Client: The target is translation initiation factor IF-3: MQIKKNRINKSITAKEVRLVDQNGNMVGVVAIEQALESAQNVDLDLVEIVPDLTPPVCKILDYSKQKYDAKKKASEAKKKQKILTIKEIKLGPNIGDHDYETKLRQARDFLRHGHRIKITMKFRGRELINTEIGLEKLERLIKDTEDIAKVELAPKQEGNQYFLALIAK

The starting minibinder is: SEFERMVREEVRRVVRREGFSERSLREQLEKTIVLLDKYWVEGGERGERKYREYLVVFRVLEEFLEELEAQ

In silico complex, binder last:
């Protein structure tokens, strides 16, 4: 598996980009020519960091140094995000009682704090033959949280996974 | 997908509950870009999943910002 590659500088195909400068400030949407000029003015690269938005997000940074700072970037992303994503809890179909209780406590804690949670159960290999044991665990979790949560989405299959969603009452 | 719909609904719920101003929405967009960059670089199964989640977050925040600017 190869590490994903970013389009840089002239390899960027978009006509407009959402520009983030070298200090992390959002400049806004600018023409690609302006973004390239801005990067050149500070002797850095224009790197397409989020290609899947329209317009894509490009950041001015030193691309040759990017891999040396990967660990530092992960640390910087720990800044508190006020927009809470849905909390995910993974539950194995053959989970033992002790690990189940740990996951239950985690689910109840998220629900008490007002989070919407997604419970996922992935089936592997021969587990796909007999899914009833796994579905029993999902039903148990629904029962064990019914005092503080309601089912937003009943257990549903997506590929080799089942998932359900709970939301605080 | 169903998960993306759930993320969209959650972001909308939070934005409405918090009553974010235009400034606060822009701040949340900036933080979302930091997280998108992080997860793109991280890669792997976790990184790709989180990246897609935060794409949804970004799009919904942008929708709210656009609605405020149109008033």
């Amino acid at each position: 598996m190869q590490i994903k590659k970013n389009r840089i500088n002239k390899s960027i195909t978009a006509k407009e980009v959402r520009l983030v400068d070298q200090n992390g400030n959002m400049v806004g949407v600018v023409a690609i020519e302006q973004a390239l000029e801005s990067a050149q003015n500070v002797d850095l690269d224009l790197v397409e960091i989020v290609p899947d938005l329209t317009p894509p997000v490009c950041k001015i940074l030193d691309y040759s140094k990017q891999k040396y700072d990967a660990k530092k970037k992960a640390s910087e992303a720990k800044k508190k995000q006020k927009i809470l994503t849905i909390k995910e809890i993974k539950l194995g179909p053959n989970i033992g009682d002790h690990d189940y209780e740990t996951k239950l406590r985690q689910a109840r804690d998220f629900l008490r704090h007002g989070h919407r949670i997604k419970i996922t159960m992935k089936f592997r290999g021969r587990e796909l033959i007999n899914t009833e044991i796994g579905l029993e665990k999902l039903e148990r979790l629904i029962k064990d949280t019914e005092d503080i949560a309601k089912v937003e989405l009943a257990p549903k299959q997506e590929g080799n996974q089942y998932f359900l969603a709970l939301i605080a009452k | 997908s169903e998960f993306e719909r759930m993320v969209r609904e959650e972001v909308r719920r939070v934005v409405r509950r918090e009553g974010f101003s235009e400034r606060s929405l822009r701040e949340q967009l900036e933080k979302t870009i930091v997280l998108l960059d992080k997860y793109w670089v991280e890669g792997g199964e976790r990184g790709e999943r989180k990246y897609r989640e935060y794409l949804v977050v970004f799009r919904v925040l942008e929708e709210f910002l656009e609605e405020l600017e149109a008033q």

Consultant: Every structure and effect described here is computed, not measured.

Client: How does V15->A + Q28->R + L55->T compare with the starting design?

Consultant: Its predicted affinity falls short. Binder Q28 lies against target I83 and L55 against target D52 and L53, while V15 has no steady partner. Threonine may cover that patch less well, but the variant has no reliable placement and no swap is isolated.

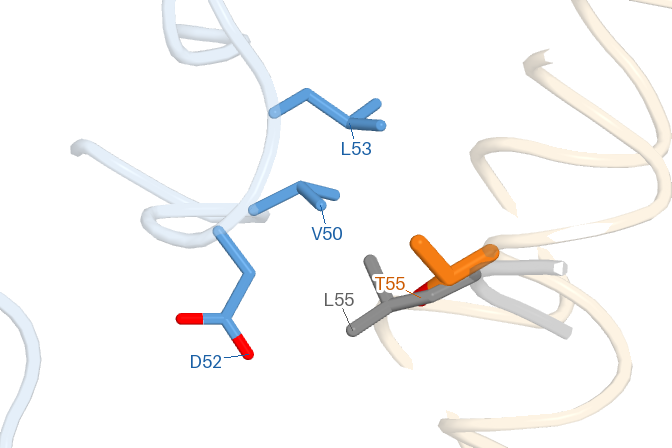
L55->T near target V50, D52 and L53, with the old side chain gray, the new orange and target residues blue. Throughout, dashed lines are the polar contacts of just the one model drawn; the discussion ignores those that don't recur across predictions.

Client: What does E10->L do to recognition?

Consultant: Predicted recognition is essentially unchanged. The glutamate touches target I86 and forms a salt bridge with R116; leucine rests against target R116 and E152. That bridge appears dispensable, and the starting design remains the incumbent.

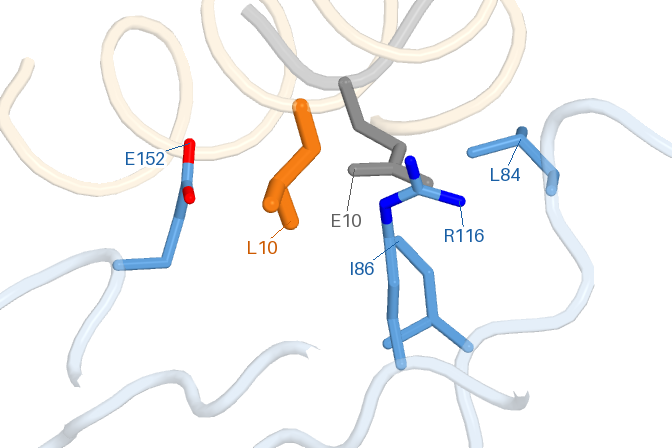
E10->L beside target L84, I86, R116 and E152.

Client: Does F20->L + L29->F + R59->V help, hurt or do neither?

Consultant: It hurts predicted binding. Binder F20 contacts target I83, L29 grazes target M26, and R59 hydrogen-bonds to the backbone of target D52. Valine's side chain cannot make that bond, though with the variant's placement uncertain, the cause stays open.

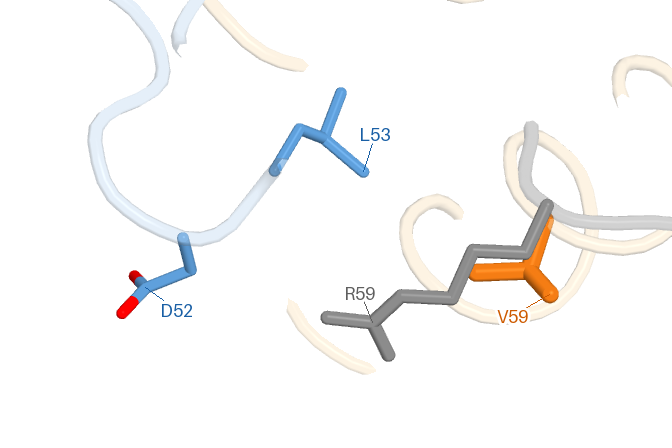
R59->V overlaid on the earlier pose, with target D52 and L53.

Client: Is R13->Q favourable?

Consultant: It is predicted to be neutral. The arginine sits near the similarly charged target R116, and glutamine has no steady contact. Any repulsion relieved seems minor, so the incumbent stays.

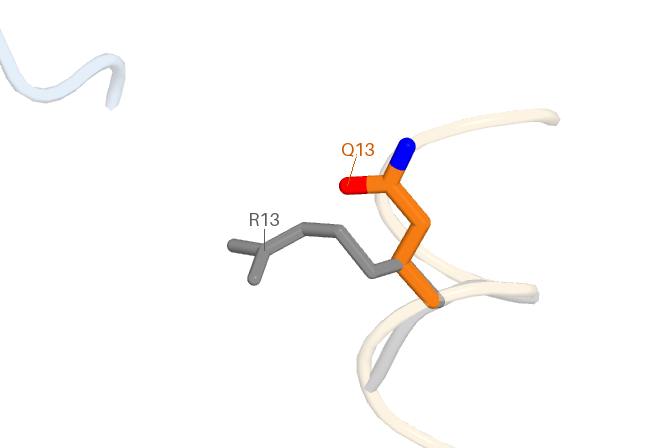
R13->Q with the old binder overlaid on the new pose and no target residue close enough to draw.

Client: Is S1->Y + L35->R + E62->Q better, worse or the same?

Consultant: Worse, by prediction, with no dependable pose. Binder S1 only brushes target E158, but L35 lies against target Q81 and E62 pairs with target R18. Losing that charge pair or bringing arginine to a lysine-rich stretch could each be costly.

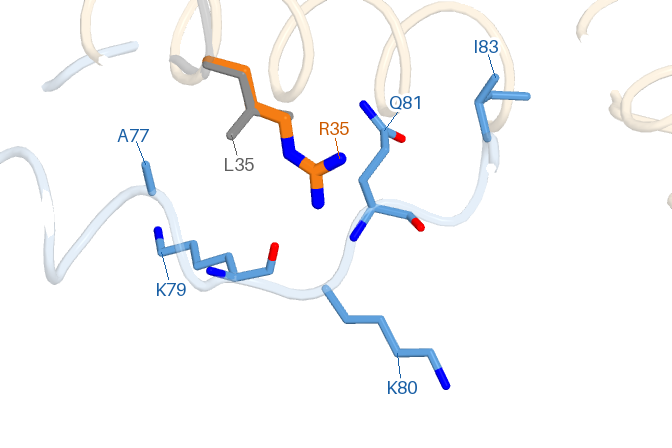
L35->R overlaid on the earlier pose, with target A77, K80 and Q81.

Client: How does M6->D + E9->H + Y51->W compare with the incumbent?

Consultant: It falls far short in predicted affinity and has no clear placement. Binder M6 touches target A165, E9 sits near target E152, and Y51 contacts target V50 and hydrogen-bonds to D52. Losing methionine's nonpolar surface or tyrosine's hydroxyl may outweigh any relief from repulsion.

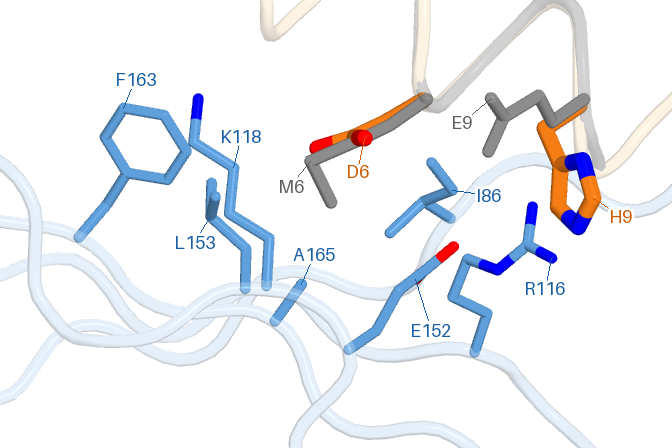
M6->D + E9->H overlaid on the earlier pose, with target R116, E152 and A165.

Client: How does M6->E + F58->V affect recognition?

Consultant: Predicted recognition suffers, and the pose is unresolved. An acid again replaces the methionine by target A165, while valine removes the ring lying against target R18 and L53. Either loss of nonpolar contact could be responsible.

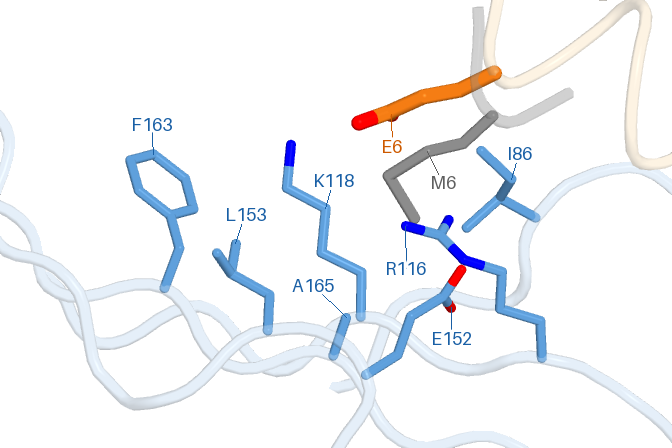
M6->E near target K118, F163 and A165.

Client: How would you rate K50->H?

Consultant: Neutral in the predictions, so it is not kept. Lysine just reaches target T85 and histidine has no steady partner, suggesting a peripheral position.

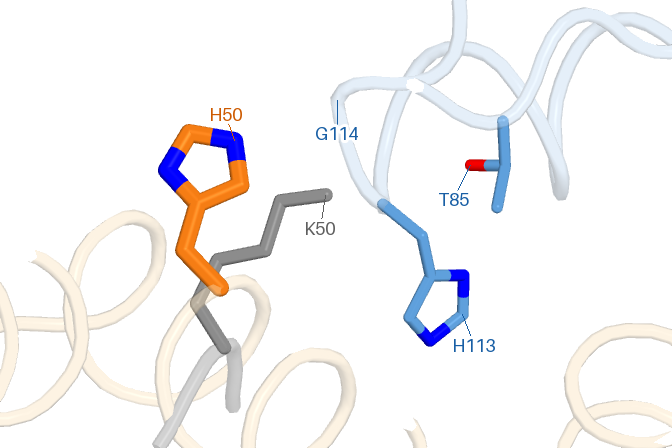
K50->H near target T85, H113 and G114.

Client: Is L29->W + V57->W a favourable change?

Consultant: No, it is predicted to be unfavourable. Binder L29 only skims target M26, and V57 has no steady contact. Two bulky rings might crowd the interface or the binder's own helices, but no trustworthy pose shows this.

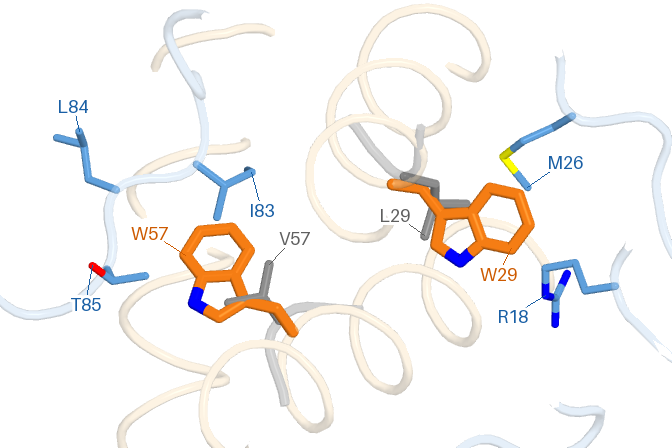
L29->W + V57->W overlaid on the earlier pose, with target M26, I83 and L84.

Client: Is L29->M better, worse or the same?

Consultant: Better in predicted binding, and it becomes the incumbent. Methionine settles against target M26, which leucine hardly reaches. Binder R26 also meets that residue, and binder E30 hydrogen-bonds to its backbone. A flexible, unbranched chain may fit here more easily than leucine or the rings tried earlier, although those came with other swaps.

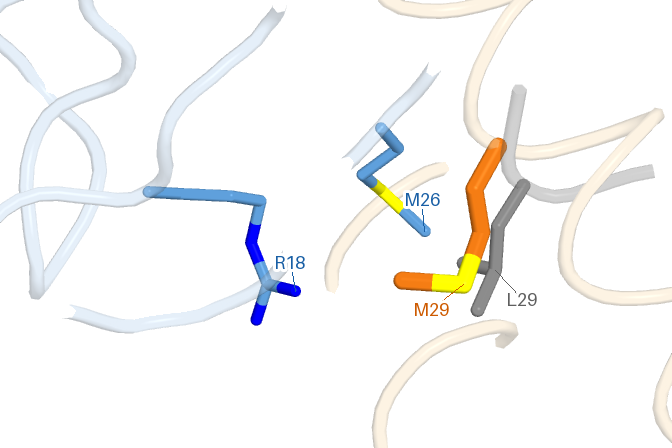
L29->M beside target R18 and M26.

Client: Where does R26->K + E30->K + L36->M stand against the incumbent?

Consultant: Below it in predicted affinity. Both lysines merely brush target M26, and binder E30's hydrogen bond to its backbone is gone. Methionine keeps L36's contact with target V50, so the loosening around target M26 is the likelier cause.

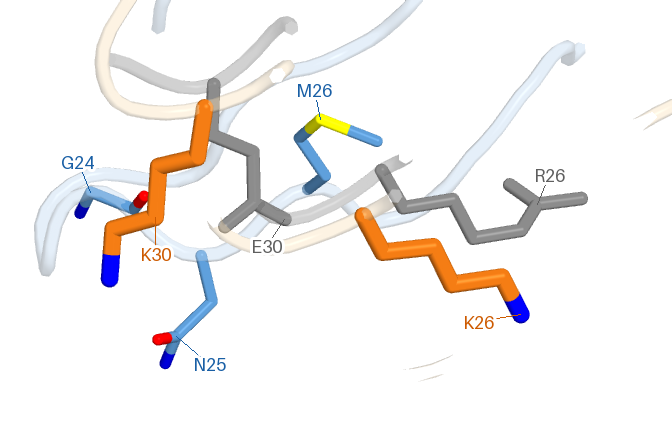
R26->K + E30->K near target G24, N25 and M26.

Client: What is the effect of E10->N + K31->Q + W40->R on recognition?

Consultant: Predicted recognition improves, and all three carry forward. Binder N10 trades the salt bridge with target R116 for a hydrogen bond to the backbone of target L84. Q31 stays against target A77 and K80, losing a backbone hydrogen bond but shedding a positive charge beside a lysine. R40 keeps tryptophan's contacts with target K4 and P51. No swap can be credited alone.

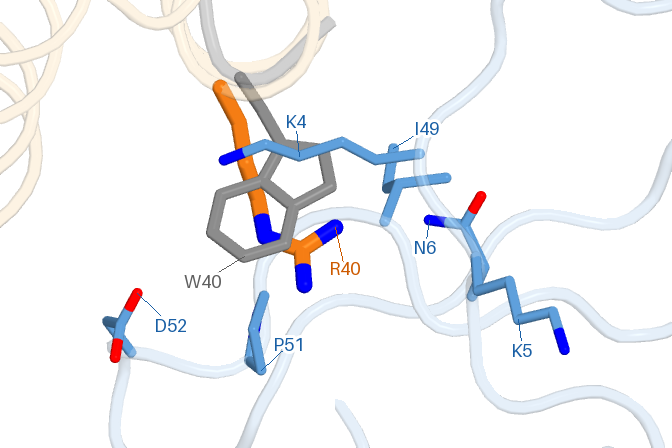
W40->R among target K4, N6, I49 and P51.

Client: Does E2->Q + V14->R help or hurt?

Consultant: It helps predicted binding, giving a new incumbent. Position 2 hardly meets the target either way. Valine lies against target I83 and L84, whereas arginine reaches target K82 and hydrogen-bonds to its backbone. The pose shifts, bringing binder F3 to target L84 and N10 to the backbone of target I83. These backbone bonds plausibly contribute, though the swaps are not separated.

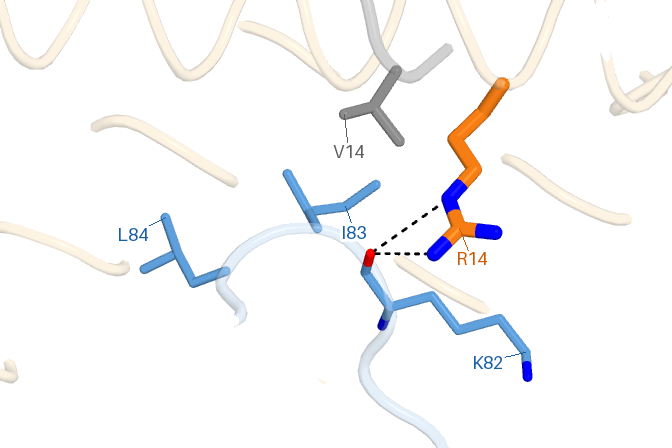
V14->R beside target K82, I83 and L84.

Client: Is R14->L + R59->L favourable?

Consultant: No, the prediction is unfavourable. The arginines' hydrogen bonds to the backbones of target K82 and D52 both vanish. Binder L14 only grazes the target, L59 rests on target L53, and the shifted binder loses contacts with target M26. Nonpolar contact seems a poor substitute in at least one position.

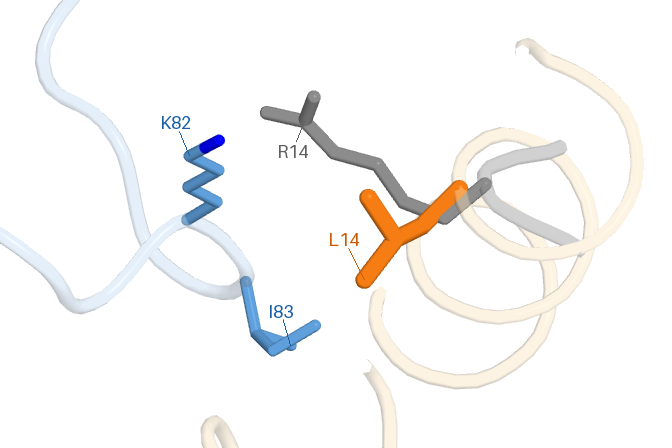
R14->L near target K82 and I83, with the old binder overlaid on the new pose.

Client: Is V34->W better, worse or the same?

Consultant: Much worse in predicted binding. Valine, on the binder's second helix, fits against target K73 and A77; tryptophan keeps only K73. The pose moves, and binder D37 loses its salt bridge with target K59. The ring is probably too large for this close helix contact.

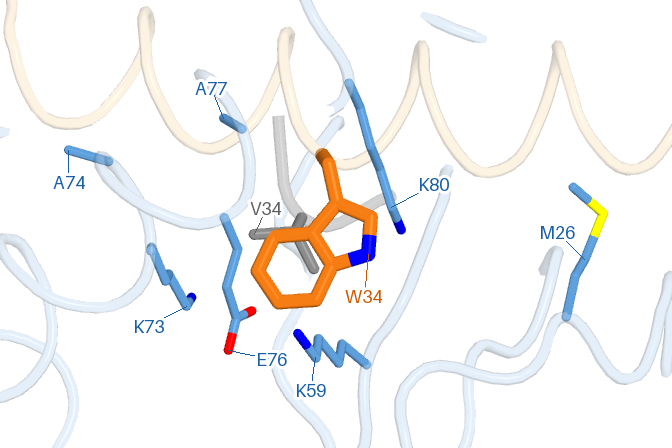
V34->W near target K59, K73 and A77.

Client: How does E48->Y compare with the incumbent?

Consultant: Its predicted affinity is far lower. Glutamate only brushes target I3, and tyrosine has no steady partner. The binder shifts, losing D37's bridge to target K59 and R40's hydrogen bond to target Q66. The local contacts do not explain why.

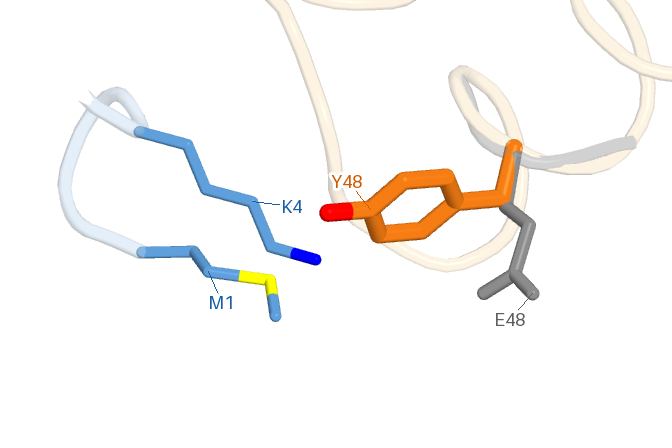
E48->Y near target M1 and K4, with the old binder overlaid on the new pose.

Client: What does L35->H do to recognition?

Consultant: Predicted recognition suffers badly. Leucine nestles among target A74, A77, K78 and Q81, while histidine makes no steady contact, and the shifted binder loses contacts with target I83 and L84. This patch seems to want a nonpolar chain, consistent with the earlier variant carrying arginine here.

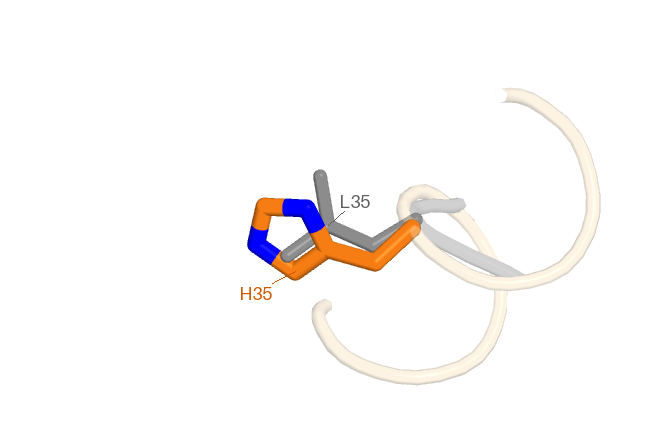
L35->H with the old binder overlaid on the new pose and no target residue close enough to draw.

Client: Which design is best overall?

Consultant: The one carrying E2->Q + E10->N + V14->R + L29->M + K31->Q + W40->R, predicted to bind far better than the start, with a confidently modelled interface.

Its sequence is: SQFERMVRENVRRRVRREGFSERSLREQMEQTIVLLDKYRVEGGERGERKYREYLVVFRVLEEFLEELEAQ

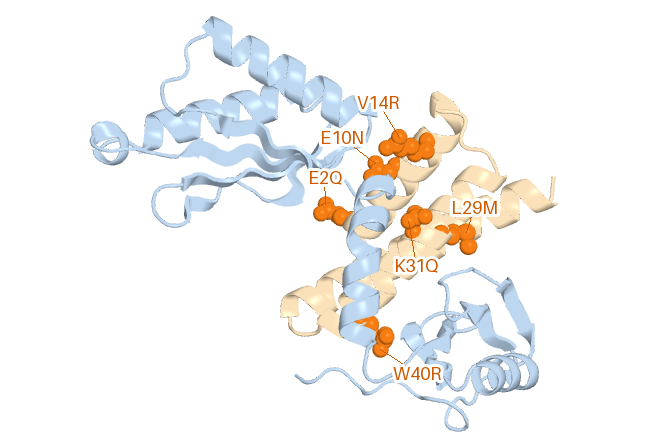
The final complex, with the target pale blue, the binder pale orange and side chains that differ from the start as orange spheres.

Client: What does this target want from a binder?

Consultant: The predictions favour modest nonpolar side chains against the target helix from K73 to Q81, with valine at binder position 34 and leucine at 35. They also favour methionine at 29, although its contact with target M26 is not prominent in the final pose.

On evidence from combined swaps, they favour hydrogen-bond donors reaching the target backbone: binder N10 to I83 and G114, R14 to K82, and R59 to D52. Binder L55 and F58 cover target L53, while the acids D37 and E62 pair with target K59 and R18.

Avoid tryptophan at 34, histidine at 35 and tyrosine at 48, each a large predicted loss alone. Be wary of acids at 6, rings at 29 and nonpolar replacements at 59, all seen only in combination. Positions 13 and 50 appear tolerant of the swaps tried.